Designing a nanobody against nitrite reductase

The target is nitrite reductase from Bdellovibrionales, possibly a single domain of it.

Target sequence: MSMIFEAQIAGRDEIRLEKDADGQFHLSGVGGPDLLQHLKSLREQLGQPIEQWTVPEGAGLADMLVREVILKAQGKWAFPFCESELCHCRGIPTAVVDSAVLTGAHDPRIVSEQTSASTACGTCRPDVEAIIKYRKGE

Starting nanobody, numbered sequentially along the chain: QVQLVESGGGLVQAGGSLRLSCAASGSISGALFMGWYRQAPGKQRELVAAIINGVETHYADSVKGRFTLSRDNAKNTVYLQMNSLKPEDTAVYYCNVILDGGYWGQGTQVTVSS

The predicted pose of the binder on its target:
């Protein structure tokens, strides 16, 4: 039985990691130079136990996507907010906040400027901060 | 640096239609977010419609079935087709794109008279 792990920005950076029925991993993806370099590095590690794979520590888009797919494959992906709507006061979906963080909004104020999240009551500010911290690998 | 310019706003009677355009100064094909917000007088800005992560389309409940978001990547333009307009749709409409940072347009006024 095969398992599929994905992280992607559609039409931009896409990573797919498939574990086949024999337990072997197959890596595919498309994207910019930073992502392709990460895929080359990960492809060299597929023969090692998954616990030994290098998880990227950087805060760039490619780092975050590769980290996501590896953590999913390790069973360690635990995104810090599970509801579809993060900011109820402004009706801002969680995915919109995550999009800002993926493009470098690593300060809650910048997230608010880009998305309008947490600009009313401020009750979702800790959740925005948790998403930033998690995406940065902290 | 990307600049966004909205157009297509105006005065229209209830039940009418308008099509808003948001022209970008550069490619937006890889944007993680492309969408429209609106802000009515005395109210807070709210999300109206968006394409999220290039594939997921989101609409506010108040506009579902009446508004349609689309894009033309060759023209670097995002469109909002607004049908069956109501007076409560009166607002300044803002284009927003998240690409390599967040970008906002200057806004275009939509006024729906009864």
């Amino acid at each position: 039985m095969s398992m599929i792990f994905e992280a992607q920005i559609a039409g931009r950076d896409e990573i797919r990691l498939e574990k086949d029925a024999d337990g072997q991993f197959h890596l595919s993806g498309v994207g910019g130079p930073d992502l392709l370099q990460h895929l080359k590095s990960l492809r060299e590690q597929l023969g090692q136990p998954i616990e030994q794979w290098t998880v990227p520590e950087g805060a760039g888009l490619a780092d975050m996507l590769v980290r996501e797919v590896i953590l999913k494959a390790q069973g360690k992906w635990a995104f810090p907010f599970c509801e579809s709507e993060l900011c109820h006061c402004r009706g801002i979906p969680t995915a919109v906040v995550d999009s800002a963080v993926l493009t470098g909004a690593h300060d809650p104020r910048i997230v608010s400027e880009q998305t309008s999240a947490s600009t009313a009551c401020g009750t979702c500010r800790p959740d925005v901060e948790a998403i930033i911290k998690y995406r940065k690998g902290e | 640096q990307v600049q966004l310019v909205e157009s297509g706003g105006g005065l229209v009677q209830a039940g009418g239609s308008l099509r808003l355009s948001c022209a970008a100064s550069g490619s937006i094909s890889g944007a993680l977010f492309m969408g429209w917000y609106r802000q009515a007088p005395g109210k807070q800005r709210e999300l109206v419609a968006a394409i999220i992560n290039g594939v997921e389309t989101h609409y506010a409940d108040s506009v579902k079935g009446r508004f349609t978001l689309s894009r033309d990547n060759a023209k670097n333009t995002v469109y909002l087709q607004m049908n069956s307009l109501k007076p409560e749709d009166t607002a300044v409409y803002y284009c927003n794109v998240i690409l390599d940072g967040g970008y906002w347009g200057q806004g275009t006024q939509v006024t729906v008279s009864s």

All structures and binding outcomes here are predictions, with no affinity measurements behind them.

1. The starting nanobody is the baseline, and the first mutation is L32->H in CDR1. The leucine rests against target I9, S99, L102 and T103, and its backbone hydrogen-bonds to S99. The variant is a much poorer predicted binder. It cannot be placed reliably on the target, probably because a polar imidazole suits this largely hydrophobic patch badly.

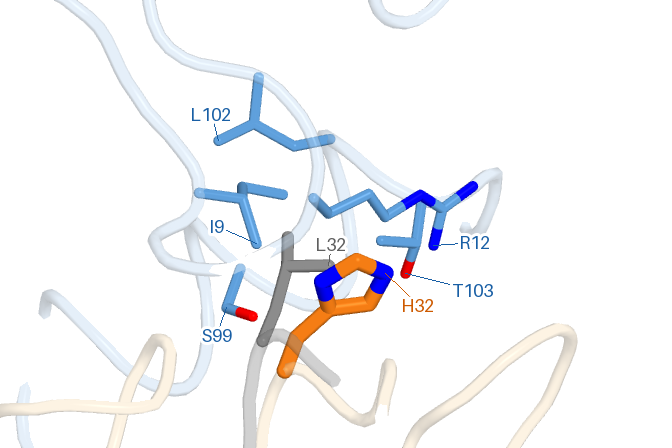
L32->H beside target I9, R12, S99, L102 and T103, with the old side chain gray, the new one orange and target residues blue. Only one of the repeated predictions is pictured each time, with dashes for its possible hydrogen bonds; only those that persist from model to model count as bonds in the text.

2. N53->D changes a CDR2 asparagine that hydrogen-bonds to the backbone of target Q8 and A10 and lies against I9. This is predicted to be harmful. The variant's binding position is uncertain, but aspartate lacks the amide's hydrogen-bond donor and adds a charge, either of which could spoil the pairing with the target backbone.

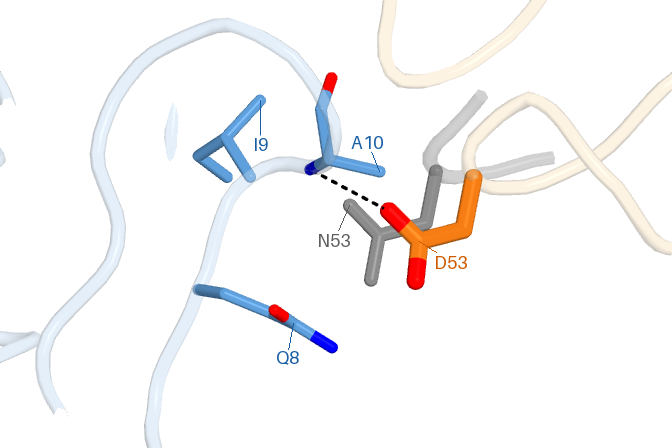
N53->D with target Q8, I9 and A10.

3. H58->F replaces a CDR2 histidine lying against target P93. The mutation is predicted to be harmless but brings no gain, so the baseline keeps histidine. Phenylalanine makes the same contact, suggesting that either flat ring can cover the proline.

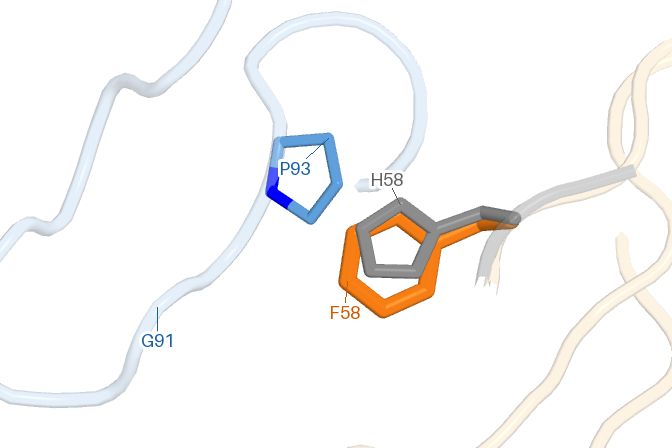
H58->F with target G91 and P93.

4. In CDR3, I98->L alters a residue that contacts A100 and T103 on a target helix. The variant is a better predicted binder and becomes the baseline. Leucine keeps A100 and trades T103 for target S99 and Q114. It has the same volume as isoleucine but branches farther from the backbone, which may let it fit between this helix and the one carrying Q114.

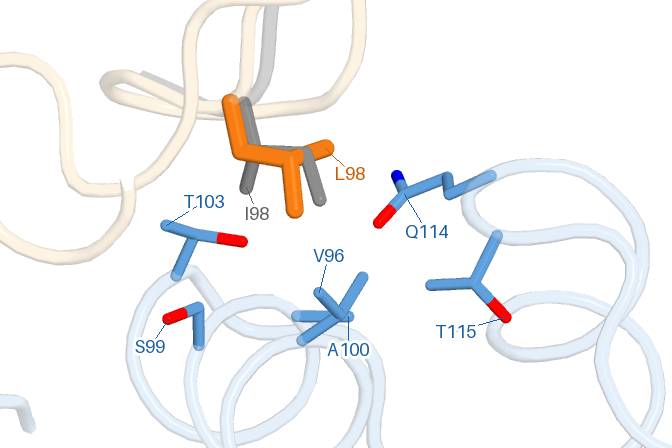
I98->L with target V96, S99, A100, T103, Q114 and T115.

5. S29->G removes a CDR1 side chain that only grazes target A10. Predicted binding is about the same, and the baseline stands. Glycine is just as marginal a neighbor to A10, so the serine hydroxyl probably contributes little.

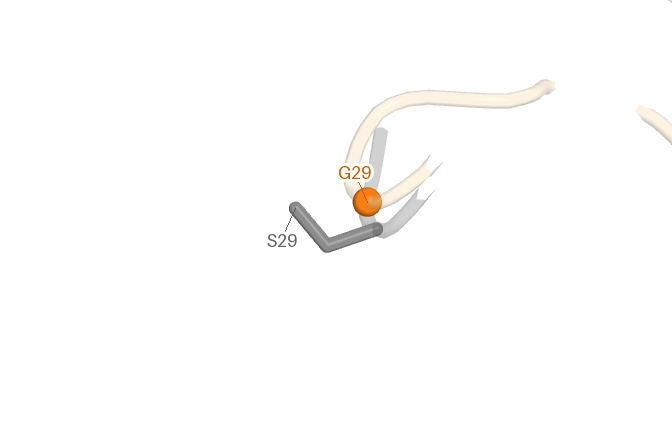
S29->G, with no target residue near enough to be drawn.

6. F33->V shrinks the CDR1 residue that sits against target V96. This is predicted to be helpful, and the variant, now carrying L98 and V33, becomes the baseline. Valine retains the V96 contact, while binder L32 loses its backbone hydrogen bond to target S99. The contacts do not explain the gain, though a compact side chain may be easier to accommodate here.

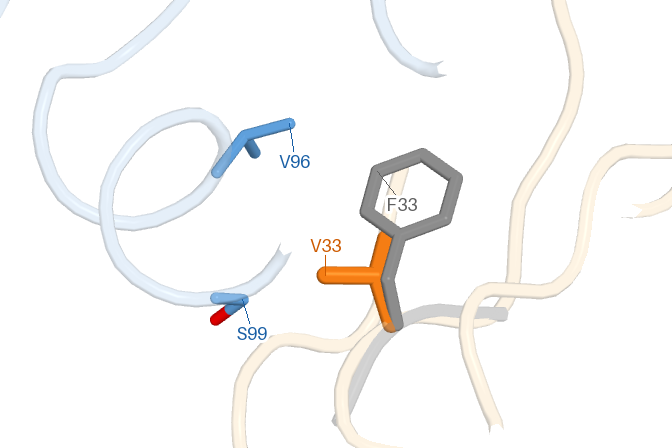
F33->V with target V96 and S99.

7. G101->Y puts an aromatic ring on a CDR3 glycine that brushes target T103 and Q114. The result is a poorer predicted binder. Tyrosine touches the same residues just as lightly, so the contacts reveal no cause; its bulk may hinder the loop.

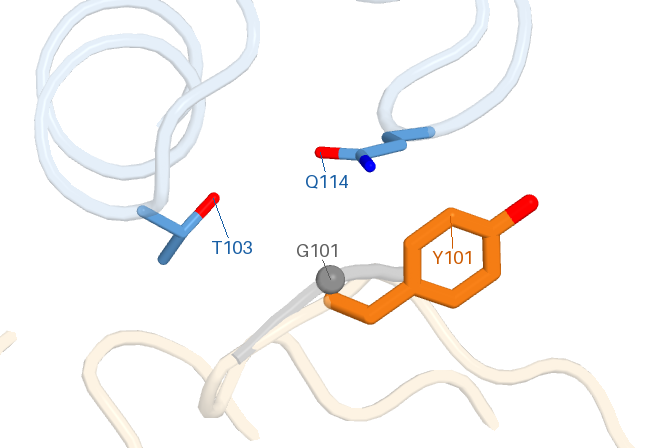
G101->Y with target T103 and Q114.

8. S29->R changes a CDR1 serine that has no consistent target contact in the current baseline. The mutation is predicted to be harmless, without earning a place in the design. Arginine only skims target G11. Since glycine is also tolerated, this position probably lies outside the working interface.

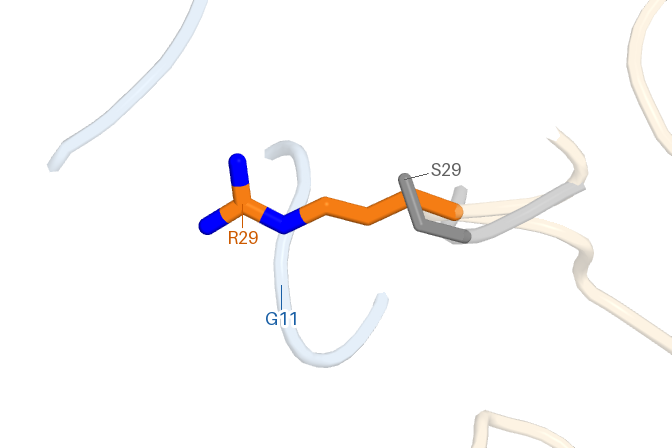
S29->R with target G11.

9. V33->P replaces the CDR1 valine that contacts target V96. The change is predicted to be very harmful, and no dependable binding arrangement emerges. Proline is close to valine in size, but it restricts the backbone and removes an amide hydrogen, so it may distort the end of CDR1.

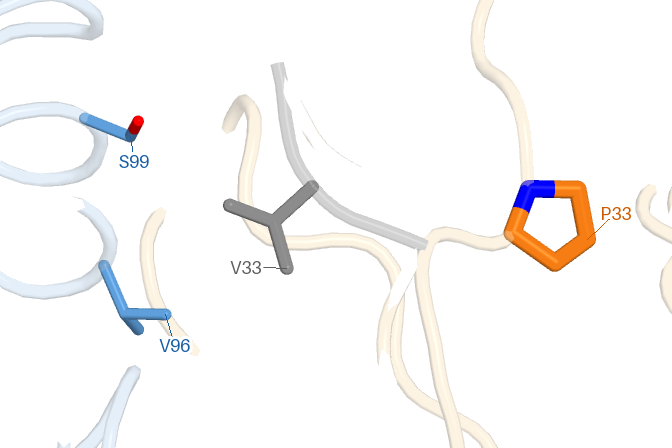
V33->P, with the variant overlaid on the earlier design's pose, beside target V96 and S99.

10. L99->I alters a CDR3 residue whose backbone hydrogen-bonds to target R12. The variant is neither a better nor a poorer predicted binder, and leucine stays. The hydrogen bond survives, as is reasonable for an interaction that uses no side-chain atoms of the binder.

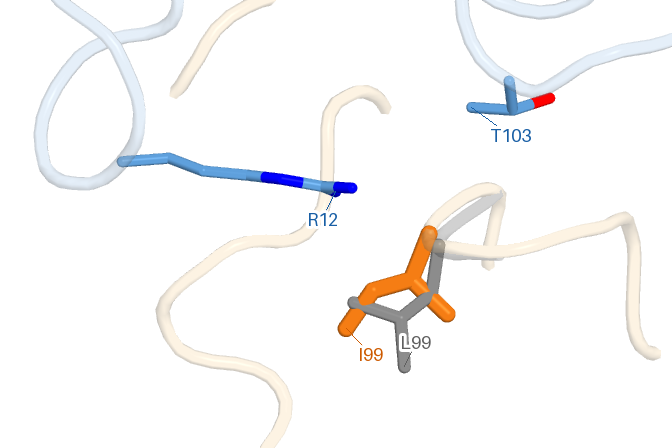
L99->I with target R12 and T103.

11. G102->F enlarges a CDR3 glycine that lies just within reach of target Q114. This is predicted to be very harmful. The ring settles against Q114 and T115, and binder R45 and H58 gain hydrogen bonds to the backbone of target E113 and G91, respectively. However, binder V33 leaves target V96, and binder L98 exchanges A100 and Q114 for T103. The added bulk seems to shift the nanobody away from a better fit.

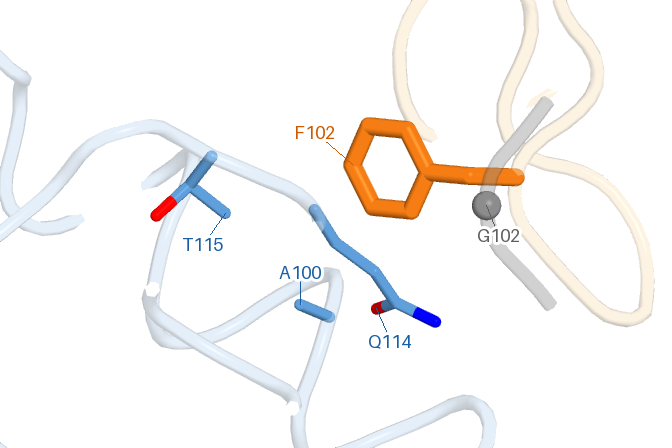
G102->F with target A100, Q114 and T115.

12. G101->S adds a small polar side chain to the CDR3 glycine at the fringe of target T103 and Q114. The mutation is predicted to be harmless, and the baseline is unchanged. Both contacts remain faint. Compared with tyrosine, serine suggests that this position tolerates a small side chain and does not strictly need glycine.

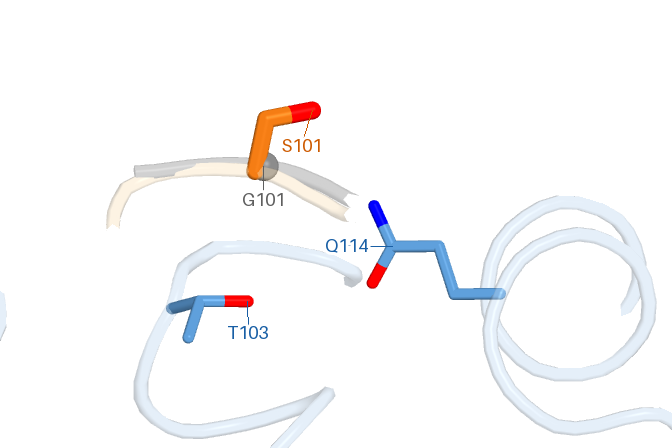
G101->S with target T103 and Q114.

13. N96->F replaces a CDR3 asparagine that hydrogen-bonds to the backbone of target Q114. The variant is a poorer predicted binder. Phenylalanine leans on Q114 but cannot make that bond. Binder L98 also moves from Q114 to T103, and framework W104 loses its hydrogen bond to the backbone of target E113. A small polar residue likely helps hold this region in register.

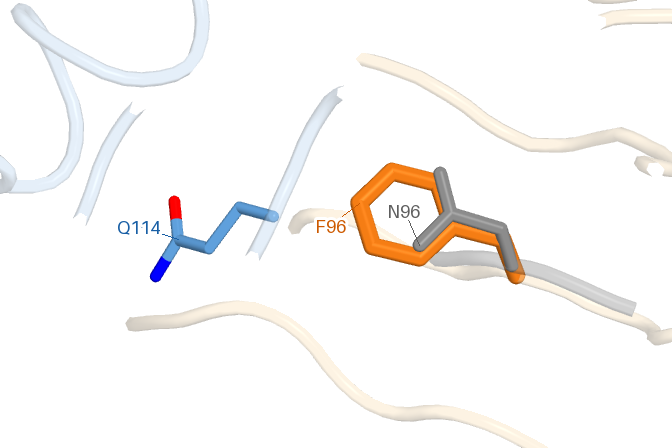
N96->F with target Q114.

14. L98->V shortens the CDR3 leucine that contacts target S99, A100 and Q114. A much poorer predicted binder results. Valine gives up those contacts and meets only T103. Like the original isoleucine, it branches next to the backbone, and it is smaller still, so it probably lacks the reach that favors leucine.

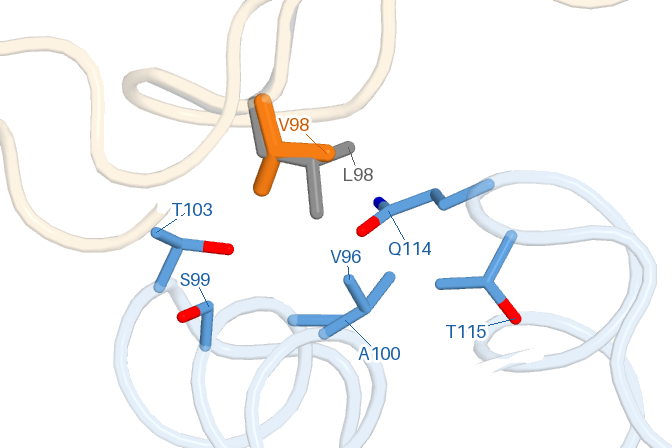
L98->V with target V96, S99, A100, T103, Q114 and T115.

15. G30->D adds a carboxylate to a CDR1 residue whose backbone hydrogen-bonds to target R12. The mutation is predicted to be harmful. Aspartate keeps the bond and lies against R12, while binder N53 loses contact with target I9. Despite the complementary charges, a side chain here may disturb the neighboring loops.

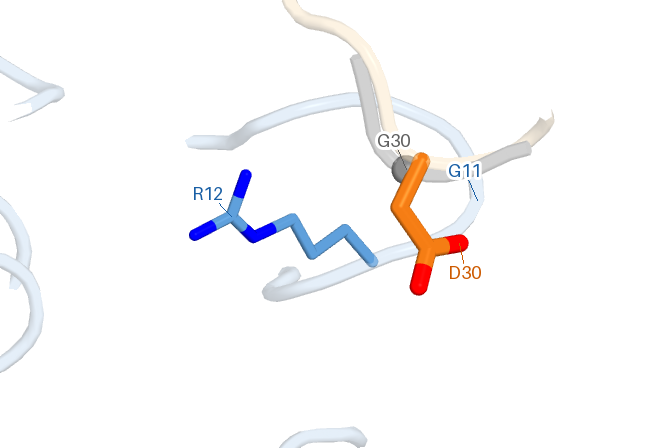
G30->D with target G11 and R12.

16. D100->G strips the side chain from a CDR3 aspartate in glancing contact with target T103. This gives a poorer predicted binder. The contact with T103 stays slight, and binder N53 again loses target I9. Local contacts offer little explanation, but another glycine in a glycine-rich loop could make it too flexible.

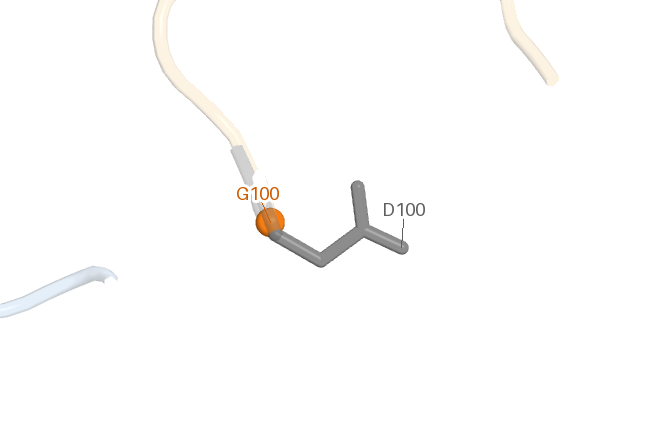
D100->G, with no target residue close enough to appear.

17. G102->Q places a long polar side chain on the CDR3 glycine bordering target Q114. It is predicted to be harmful. Glutamine presses on Q114, and binder R45, H58 and L98 gain the same contacts as with phenylalanine. Meanwhile, binder V33 loses target V96, L98 loses Q114, and W104 loses its bond to E113. Similar shifts from such different side chains point to a shortage of space.

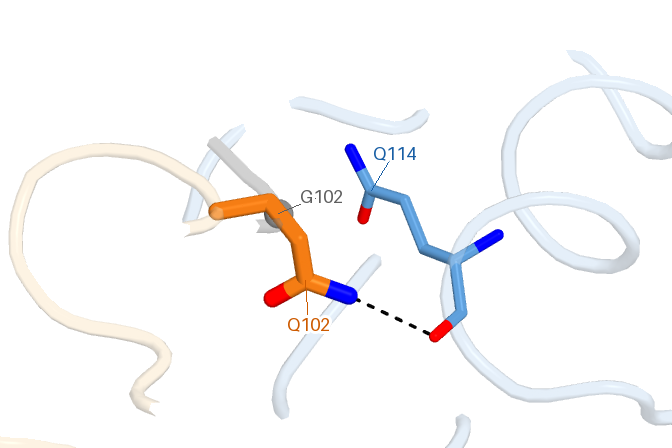
G102->Q with target Q114.

18. L32->F enlarges the CDR1 leucine nestled against target I9, S99, L102 and T103. The variant is a poorer predicted binder. Phenylalanine keeps these contacts and also reaches target R12 and L61, so a wider footprint is not enough. Together with histidine, it suggests that this patch suits an aliphatic side chain better than a rigid ring.

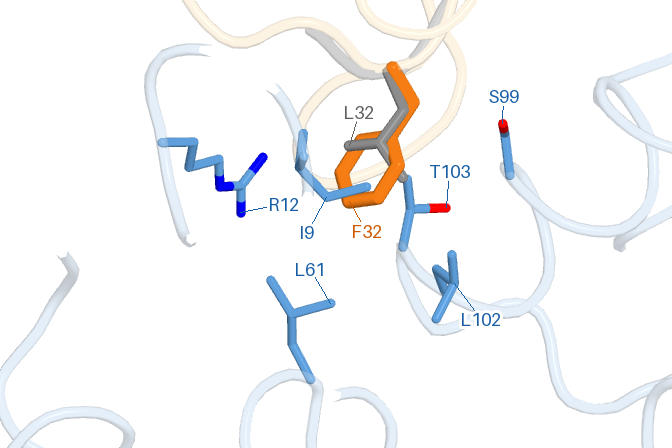
L32->F with target I9, R12, L61, S99, L102 and T103.

The best design overall carries I98->L and F33->V. It is a much better predicted binder than the starting nanobody, although confidence in its modelled interface is only moderate.

Final sequence: QVQLVESGGGLVQAGGSLRLSCAASGSISGALVMGWYRQAPGKQRELVAAIINGVETHYADSVKGRFTLSRDNAKNTVYLQMNSLKPEDTAVYYCNVLLDGGYWGQGTQVTVSS

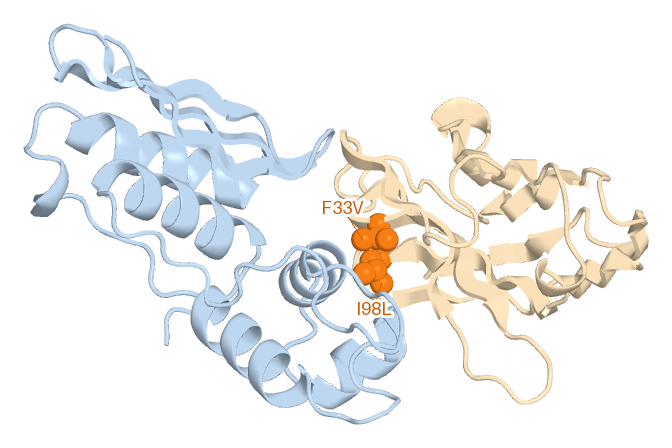
The final complex, with the target pale blue, the binder pale orange and the side chains changed by I98->L and F33->V as orange spheres.

For this target, the predictions favor well-fitted aliphatic side chains along the helix running from A95 to T103. Leucine suits binder position 32, against target I9, S99, L102 and T103, and position 98, against S99, A100 and Q114. Valine suits binder position 33, opposite target V96. Around this core, the predictions favor asparagines at binder positions 53 and 96, which hydrogen-bond to the target backbone at Q8 and A10 and at Q114, respectively. Binder G30 and L99 hold target R12 through their backbones, and either histidine or phenylalanine at 58 covers target P93. Binder Y37, Q44, L47, I52 and W104 also contact the target, but their preferences are untested.

The predictions argue against rings at binder position 32, proline at 33, aspartate at 30 or 53, phenylalanine at 96, valine at 98 and glycine at 100. They favor keeping 101 small and 102 as glycine, while position 29 appears permissive. Added contacts alone are a poor guide here, since several variants gain them and are still poorer predicted binders.